The starting design was an antibody Fv modelled against a TIGR03792 family protein from an unclassified Synechococcus.

Target sequence: MSDQPIAIEHLCFRVPPGGQRAFVLQDEQVWGPALHQQPGFLGKEVWLDAEDPELVHLIIRWASHAAWKAFPSEQAEALDRQMRPFYVRLEQAREYQLWQPDLLGEGQA

Starting design: VH: QVQLVQSGAEVKKPGSSVKVSCKASGYTFTEHDISWVRQAPGQGLEWIGGINPNFDQPNYNAKFQGRVTITVDKSTTTAYMELSSLRSEDTAVYFCARERFVVFRSVMDVWGQGTTVTVSS VL: DIQMTQSPSSLSASVGDRVTITCKASQSIIDFLAWYQQKPGKAPKFLIYAADKRASGVPDRFSGSGSGTDFTLTISSLQPEDFATYFCQQSYSSPYTFGQGTKLEIK

Predicted complex (target, then binder):
């Protein structure tokens, strides 16, 4: 959308033992349609933690940090409420800026 | 209306235990975690721990690990916090609070009235 | 543990004043920051979540801002009922921690 760098949202959820598949399927059903309709959503990956089987990582790419923050808060709350039966808690949230040499180079005005 | 009603004040001797109850009403009990927070006289707020009532899974502040047990009874929509091996520095007002998840952020949106626990000889 | 440091620890102000309270985290907490109001002998009252969003029923004169490590609560025109102690709280990682509080007193 703009000259802003791509933003990465990293969410790490703890799920009940054996609940990884149920969480992932619910996430696709609940968040999938809403994210695909949101301007600036670029994609989502799901990573199953290699060392702790109760951890599920969501890696979400946004066209910019502003696009990510524009997601309507009331809608996000309602969607998270539908996820609550499938996870114990959010363990970690991180944000990153994707390295983009052309965007972050010295020639950028 | 969402409400958390706590058990009454307690006076305890050092070395004993206290169990505070927190009766929740006005919402679906399993949809929200319950936190326990204490406030010593003239002091700030200290998080003790919380519990996911759907999975009966507590999460403790390491400072209290080994002395605190947080439980729920889904049939009575009541949370409990038991603190053992009491010392005078455990004298405080103990609050329960409902956690509300807003875009994965946990906030304590509704609080109980508080339970005063006094530990003295 | 993430330390939350509030400034000032106390503040005297008059009705109608604009007041600002700051909260600094010892590491980035993104926007996992809430503000609470507590009057003597009462439970805390939830005011602000996600750093800048007002809870339902909180007057427009309360506003929050910030991200990362530096956060601000502003009361744009102080009212008599606003004299209280204010706490920030991070929910970024366990254990949840609170600032030490800022006592707002009537001048």
């Amino acid at each position: 959308m703009s000259d802003q760098p791509i933003a990465i949202e990293h969410l790490c959820f703890r799920v009940p033992p054996g609940g990884q598949r149920a969480f992932v399927l619910q996430d696709e059903q609940v968040w999938g349609p809403a994210l695909h309709q949101q301007p600036g959503f670029l994609g989502k990956e799901v990573w199953l933690d290699a060392e702790d089987p109760e951890l599920v990582h969501l890696i979400i790419r946004w066209a910019s940090h502003a696009a990510w923050k524009a997601f309507p808060s009331e809608q996000a709350e309602a969607l998270d409420r539908q996820m609550r039966p499938f996870y114990v808690r959010l363990e970690q949230a991180r944000e990153y800026q994707l390295w983009q040499p052309d965007l972050l180079g010295e020639g950028q005005a | 209306q969402v409400q958390l009603v706590q058990s009454g004040a307690e006076v305890k001797k050092p070395g004993s235990s206290v169990k505070v109850s927190c009766k929740a009403s006005g919402y679906t009990f399993t949809e929200h975690d319950i936190s326990w927070v204490r406030q010593a006289p003239g002091q700030g707020l200290e998080w003790i721990g919380g519990i996911n009532p759907n999975f009966d899974q507590p999460n403790y502040n390491a400072k209290f690990q080994g002395r605190v047990t947080i439980t729920v009874d889904k049939s009575t929509t009541t949370a409990y916090m038991e603190l053992s091996s009491l010392r005078s520095e455990d004298t405080a007002v103990y609050f329960c609070a409902r956690e509300r998840f807003v875009v994965f952020r946990s906030v304590m949106d509704v609080w109980g009235q508080g339970t005063t626990v006094t530990v003295s000889s | 543990d993430i330390q939350m440091t509030q400034s000032p620890s106390s503040l005297s102000a008059s009705v109608g004043d604009r007041v600002t309270i700051t909260c600094k985290a010892s590491q980035s907490i993104i926007d996992f920051l809430a503000w609470y109001q507590q009057k003597p002998g009462k439970a805390p009252k939830f005011l602000i979540y996600a750093a800048d969003k007002r809870a339902s029923g909180v007057p427009d004169r309360f506003s929050g801002s910030g991200s990362g490590t530096d956060f601000t609560l502003t009361i744009s025109s102080l009212q008599p009922e606003d004299f209280a102690t204010y706490f920030c709280q991070q929910s970024y990682s366990s254990p949840y921690t609170f600032g030490q509080g800022t006592k707002l007193e009537i001048k």

All structures and changes in binding were computed, and none was measured. Binder residues are marked HC (heavy chain) or LC (light chain) and numbered sequentially along each chain; unmarked residues belong to the target.

In CDR-H3, HC Phe104 lay against Leu11, Phe13, Trp31, Asp80 and Leu90, a largely hydrophobic patch formed by strands and helices. In CDR-H2, HC Phe55 rested on Pro16, Pro85, Tyr87 and Val88, and HC Asn52 hydrogen-bonded to the Val88 backbone. Salt bridges joined HC Asp33 to Arg84, HC Arg100 to Glu77 and LC Asp31 to Lys69, while LC Ile30, LC Phe32 and LC Tyr92 gathered around the strand residue Ala93.

## Variant 1: HC 55 and LC 30

With HC Phe55→Leu and LC Ile30→His, the complex was predicted to be less stable than that of the starting design. The leucine kept the same neighbours, though it offered less surface than the ring. The CDR-L1 histidine formed hydrogen bonds with Glu95 but gave up packing against Ala93 and Arg94. Either change could have been responsible.

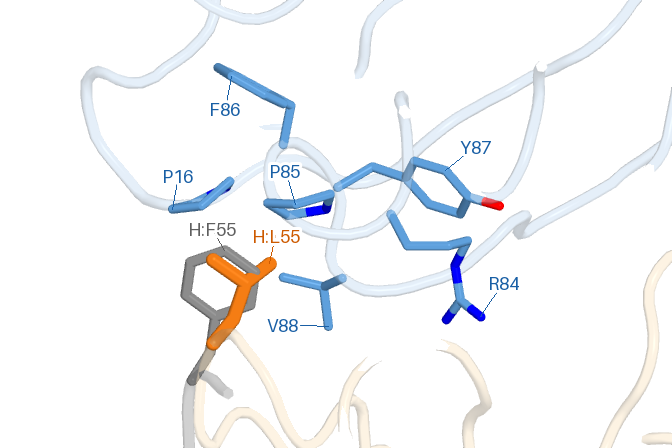
HC Phe55→Leu among Pro16, Pro85, Tyr87 and Val88, with the old side chain in gray, the new in orange and target residues in blue. Here and below, any dashes link polar atoms that lie close in one sampled model; the text goes by what most predictions agree on, which may be fewer bonds.

## Variant 2: HC 52

The HC Asn52→Trp variant's predicted engagement with the target fell sharply. No reliable pose was obtained, so its contacts were unknown. The bulky indole plausibly could not fit where the small amide had bonded to the Val88 backbone.

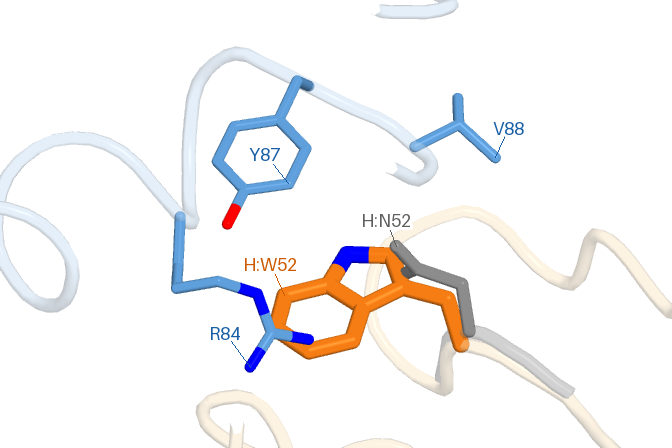
HC Asn52→Trp near Arg84, Tyr87 and Val88, with the variant superimposed on the earlier design's pose.

## Variant 3: HC 31

With HC Glu31→Gly in place, the target was expected to be held about equally tightly. This CDR-H1 glutamate had only grazed Arg81 and Arg84, and glycine still brushed Arg84, suggesting that the acid contributed little in this pose. The substitution was not kept.

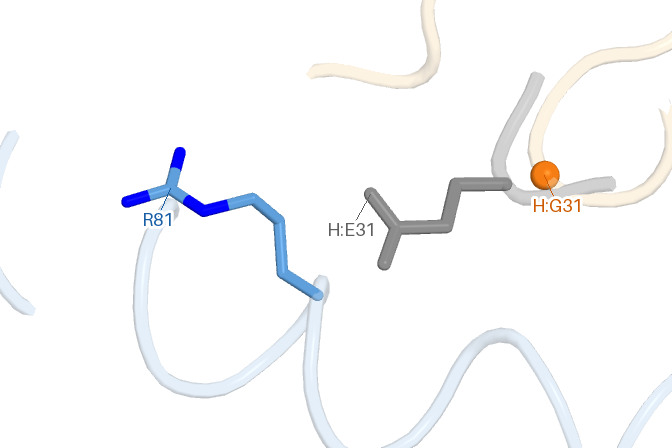
HC Glu31→Gly beside Arg81.

## Variant 4: HC 54

Under HC Asn54→Asp, the modelled interaction was essentially unaffected. Amide and acid alike made only glancing contact with Pro85, so the added charge in CDR-H2 apparently had little to act on. The starting design remained the best design so far.

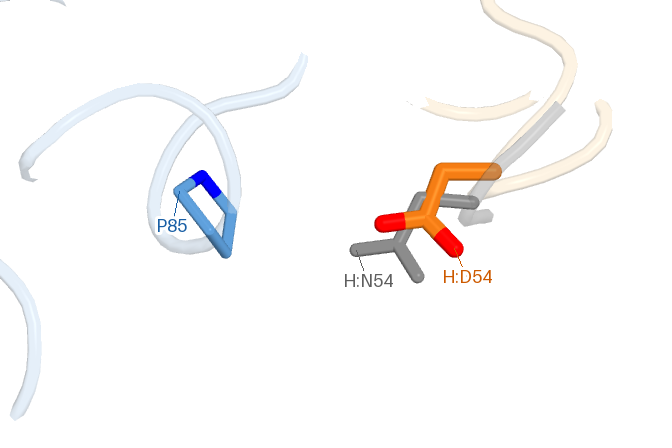
HC Asn54→Asp beside Pro85.

## Variant 5: HC 55

When the binder acquired HC Phe55→Arg, the computed complex became less stable. Arginine still lay against Pro16 and Val88 and hydrogen-bonded to the Pro85 backbone, but the ring's packing with Pro85 and Tyr87 was lost. Despite contacts gained elsewhere, a flexible, charged side chain seemed a poorer match for this nonpolar surface.

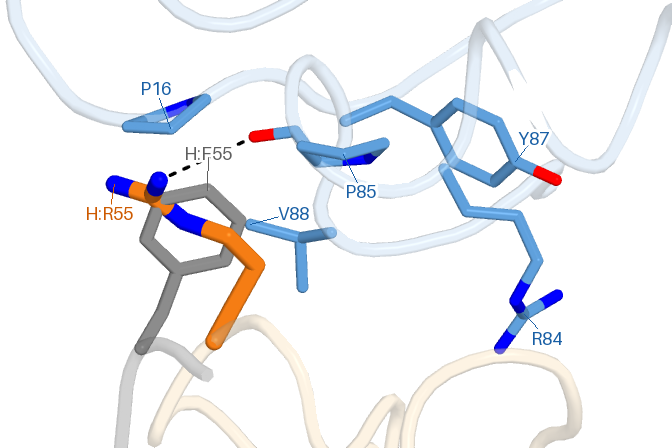
HC Phe55→Arg among Pro16, Pro85, Tyr87 and Val88.

## Variant 6: HC 101 and 104

The variant carrying HC Phe101→Thr and HC Phe104→Leu was predicted to engage the target more strongly. Threonine only skirted Asp80, Arg84 and Tyr87, where the ring had leaned on Arg84. Leucine retained Leu11, Phe13 and Asp80 but not Trp31 or Leu90, and HC Asn52 gained packing against Val88. These contacts did not readily explain the gain, although smaller side chains may have eased crowding in CDR-H3. Both substitutions were carried forward.

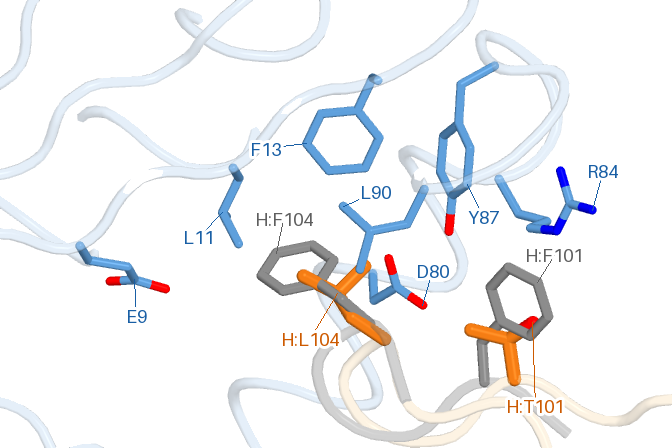
HC Phe104→Leu and HC Phe101→Thr with Leu11, Phe13, Asp80, Arg84 and Tyr87.

## Variant 7: HC 52 and 55, LC 30

With HC Asn52→Trp, HC Phe55→Leu and LC Ile30→Tyr, the target was expected to be held far more weakly than by the best design so far. The original residues had contacted the surfaces around Val88 and Ala93, but the variant could not be placed with confidence. Tryptophan was the likeliest cause, having produced a similar result alone.

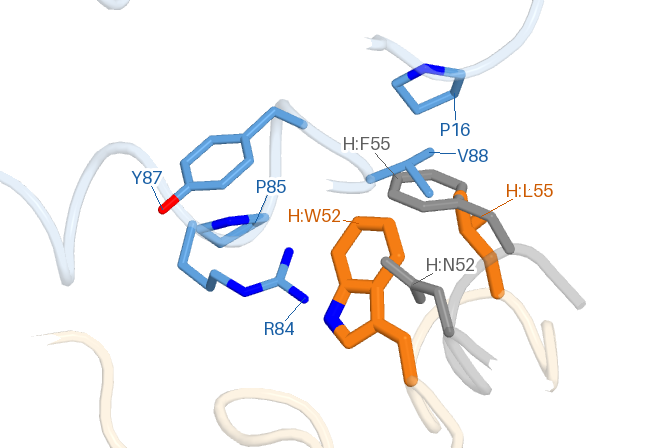
HC Asn52→Trp and HC Phe55→Leu with Pro16, Pro85, Tyr87 and Val88.

## Variant 8: HC 55, 57 and 59

Under HC Phe55→Tyr, HC Gln57→Met and HC Asn59→Glu, all in CDR-H2, the predicted interaction was little changed. Tyrosine kept Pro16 and bonded to the Pro85 backbone but lost the ring's other packing. Methionine rested on Val88 as glutamine had, and glutamate added a salt bridge to Arg89. Polar gains may have offset lost packing, and the set was not retained.

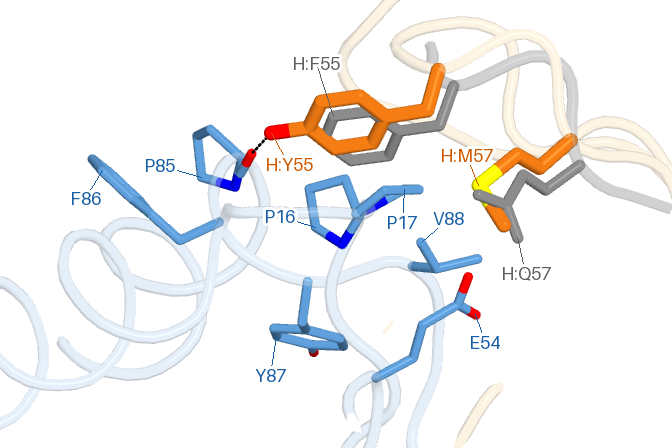
HC Phe55→Tyr and HC Gln57→Met near Pro16, Pro85, Tyr87 and Val88.

## Variant 9: HC 55, 100 and 105

Once the binder took on HC Phe55→Met, HC Arg100→Lys and HC Arg105→Lys, the modelled complex was much less stable. Methionine touched Phe86 in place of Pro85, HC Lys100 preserved the salt bridge to Glu77, and HC Lys105 made no lasting contact where arginine had sat near the like-charged Lys69. Packing also lapsed between HC Asn52 and Val88 and between HC Val103 and Glu77. Losing the flat ring and guanidinium groups may have loosened the fit, but the contacts hardly explained so large a drop.

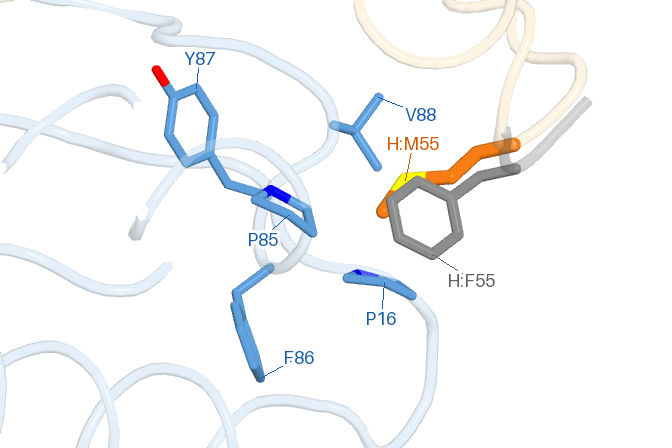
HC Phe55→Met among Pro16, Phe86, Tyr87 and Val88.

## Variant 10: LC 92

The LC Tyr92→His variant's computed engagement with the target intensified. This CDR-L3 histidine kept the hydrogen bond to the Ala93 backbone while shedding tyrosine's packing on that residue. No new contact accounted for the improvement; perhaps a smaller polar ring sat more easily beside the strand. The substitution was carried forward.

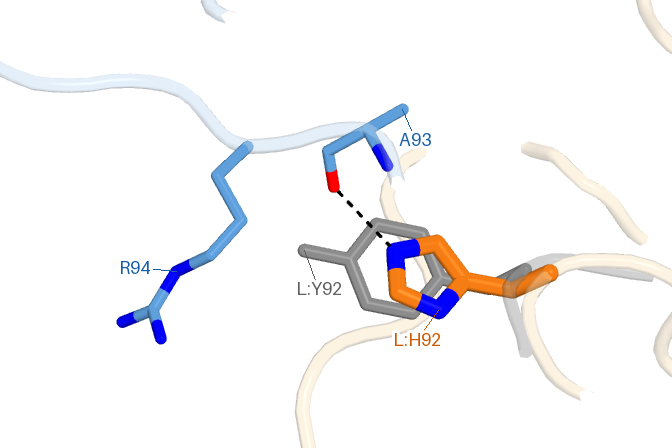
LC Tyr92→His beside Ala93 and Arg94.

## Variant 11: HC 54, 101 and 102

With HC Asn54→Tyr, HC Thr101→Asn and HC Val102→Phe, the target was predicted to be held more tightly. The pose shifted. Whereas valine had lain against Glu77, HC Phe102 reached Leu11, Phe13, Asp80, Tyr87 and Leu90, and HC Leu104 left that patch for Glu77. HC Asn101 turned a marginal contact with Asp80 into packing and a hydrogen bond, HC Tyr54 settled onto Pro85, and HC Glu31 gained a backbone hydrogen bond with Arg84.

An aromatic ring on the hydrophobic patch, braced by a neighbouring hydrogen bond, offered a plausible explanation, though no substitution was tested alone. All three were carried forward.

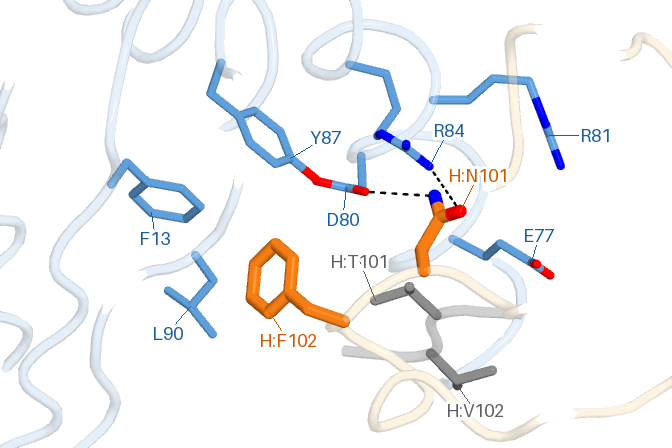
HC Val102→Phe and HC Thr101→Asn with Phe13, Glu77, Asp80, Tyr87 and Leu90, the previous binder superimposed on the new pose.

## Variant 12: HC 31, 101 and 102

Under HC Glu31→Asp, HC Asn101→Arg and HC Phe102→Val, interaction with the target was predicted to be strongly disfavoured. The shorter aspartate lost the salt bridge that HC Glu31 by then made with Arg81. Arginine exchanged Asp80 for Tyr87 and brought its positive charge close to Arg84. Valine merely brushed Glu77, and HC Leu104 returned to Leu11 and Phe13. Poorer charge pairing and lost aromatic packing could both have contributed.

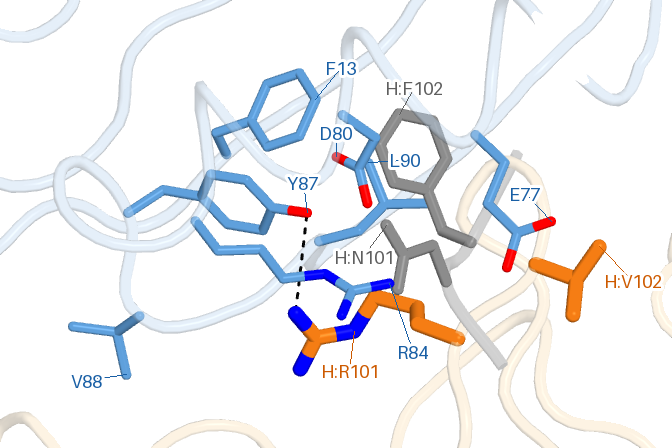
HC Asn101→Arg and HC Phe102→Val with Phe13, Glu77, Asp80, Arg84 and Tyr87.

## Variant 13: HC 32 and 103, LC 49

When the binder acquired HC His32→Trp, HC Val103→Phe and LC Tyr49→Thr, the predicted complex was less stable. Tryptophan leaned on Arg81, whereas histidine had scarcely met the target, and threonine lost the framework tyrosine's hydrogen bond to Ser73. HC Phe103 kept Ala76 but traded Glu77 and Asp80 for Trp31 and Phe71, while HC Phe102 ceded Leu11 and Phe13 to HC Leu104. The adjacent ring may therefore have unseated HC Phe102.

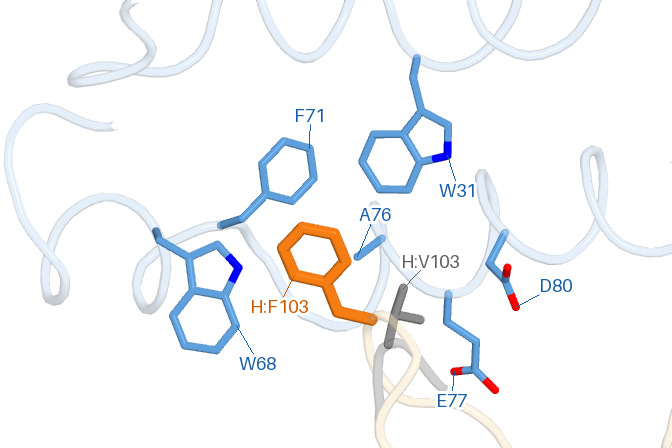
HC Val103→Phe among Trp31, Phe71, Ala76, Glu77 and Asp80.

## Variant 14: HC 55 and 100

For the variant with HC Phe55→Tyr and HC Arg100→Asp, modelled engagement faded sharply. Tyrosine again traded some packing for a bond to the Pro85 backbone. Aspartate lost the salt bridge to Glu77 and found no stable partner. The pose shifted, breaking the bond from HC Asn101 to Asp80 and parting HC Tyr54 from Pro85. Because tyrosine had been tolerated among the substitutions of variant 8, the charge reversal facing an acidic helix was the more probable cause.

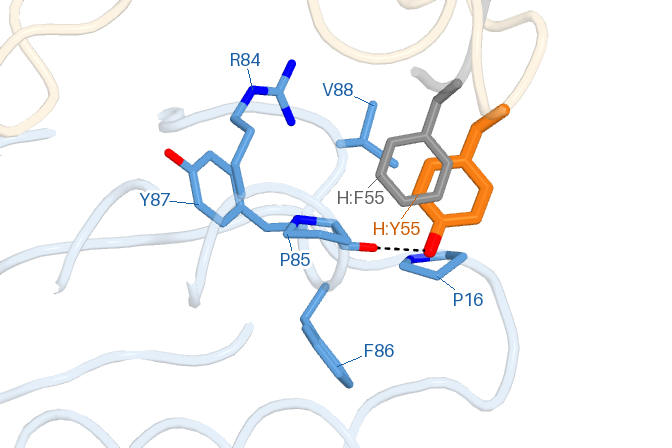
HC Phe55→Tyr among Pro16, Pro85, Tyr87 and Val88.

## Variant 15: HC 54 and LC 50

With HC Tyr54→Met and LC Ala50→Glu, the target was expected to be held much more weakly. Methionine stayed against Pro85. In CDR-L2, a hydrogen bond from glutamate to Ser73 replaced alanine's backbone bond with Lys69. The contacts left the size of the loss unexplained, although a ring may suit proline better, and a larger, charged residue may have been costly to accommodate in alanine's place.

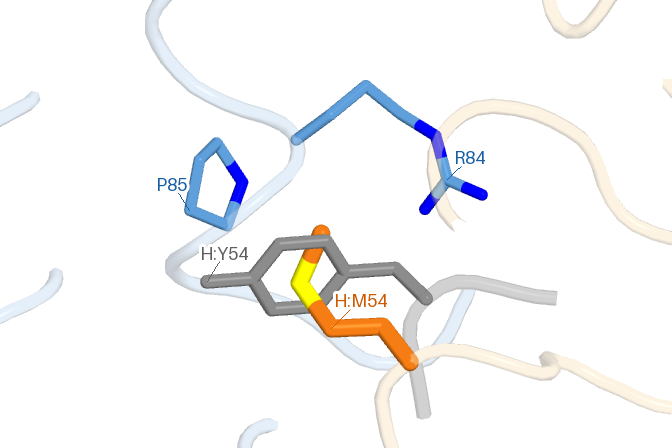
HC Tyr54→Met beside Arg84 and Pro85.

## The best design and the target's preferences

Variant 11 was the best design overall, with predicted binding far better than at the start and a confidently modelled interface. It differed from the starting design by HC Asn54→Tyr, HC Phe101→Asn, HC Val102→Phe, HC Phe104→Leu and LC Tyr92→His.

Final design: VH: QVQLVQSGAEVKKPGSSVKVSCKASGYTFTEHDISWVRQAPGQGLEWIGGINPYFDQPNYNAKFQGRVTITVDKSTTTAYMELSSLRSEDTAVYFCARERNFVLRSVMDVWGQGTTVTVSS VL: DIQMTQSPSSLSASVGDRVTITCKASQSIIDFLAWYQQKPGKAPKFLIYAADKRASGVPDRFSGSGSGTDFTLTISSLQPEDFATYFCQQSHSSPYTFGQGTKLEIK

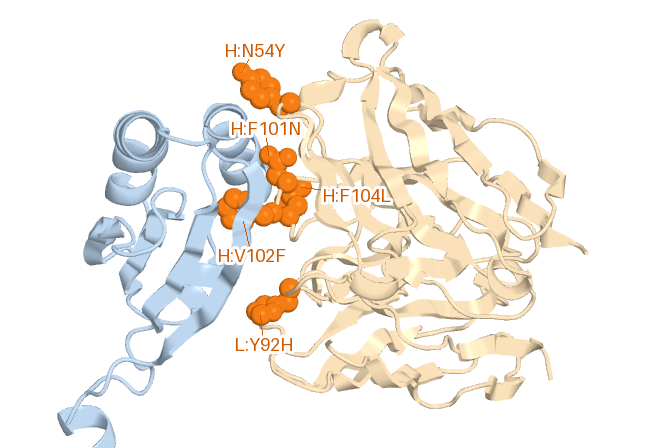
The whole final complex, with the target in pale blue, the binder in pale orange and side chains that differ from the start as orange spheres.

The predictions favoured aromatic cover of two nonpolar surfaces: HC Phe102 on Leu11, Phe13, Tyr87 and Leu90, and HC Phe55 with HC Tyr54 around Pro85. Compact polar residues supplied hydrogen bonds, from HC Asn101 to Asp80 and from HC Asn52 and LC His92 to the backbones of Val88 and Ala93. Complementary charges lined the helices, with HC Arg100 facing Glu77, HC Glu31 and HC Asp33 facing Arg81 and Arg84, and LC Asp31 and LC Asp52 facing Lys69.

Single substitutions argued against tryptophan at HC 52 and arginine at HC 55. Less certainly, since they were tested only in combinations, the predictions disfavoured an acid at HC 100, a positive charge at HC 101, loss of the rings at HC 54 and HC 102, and added bulk at HC 103 or LC 50.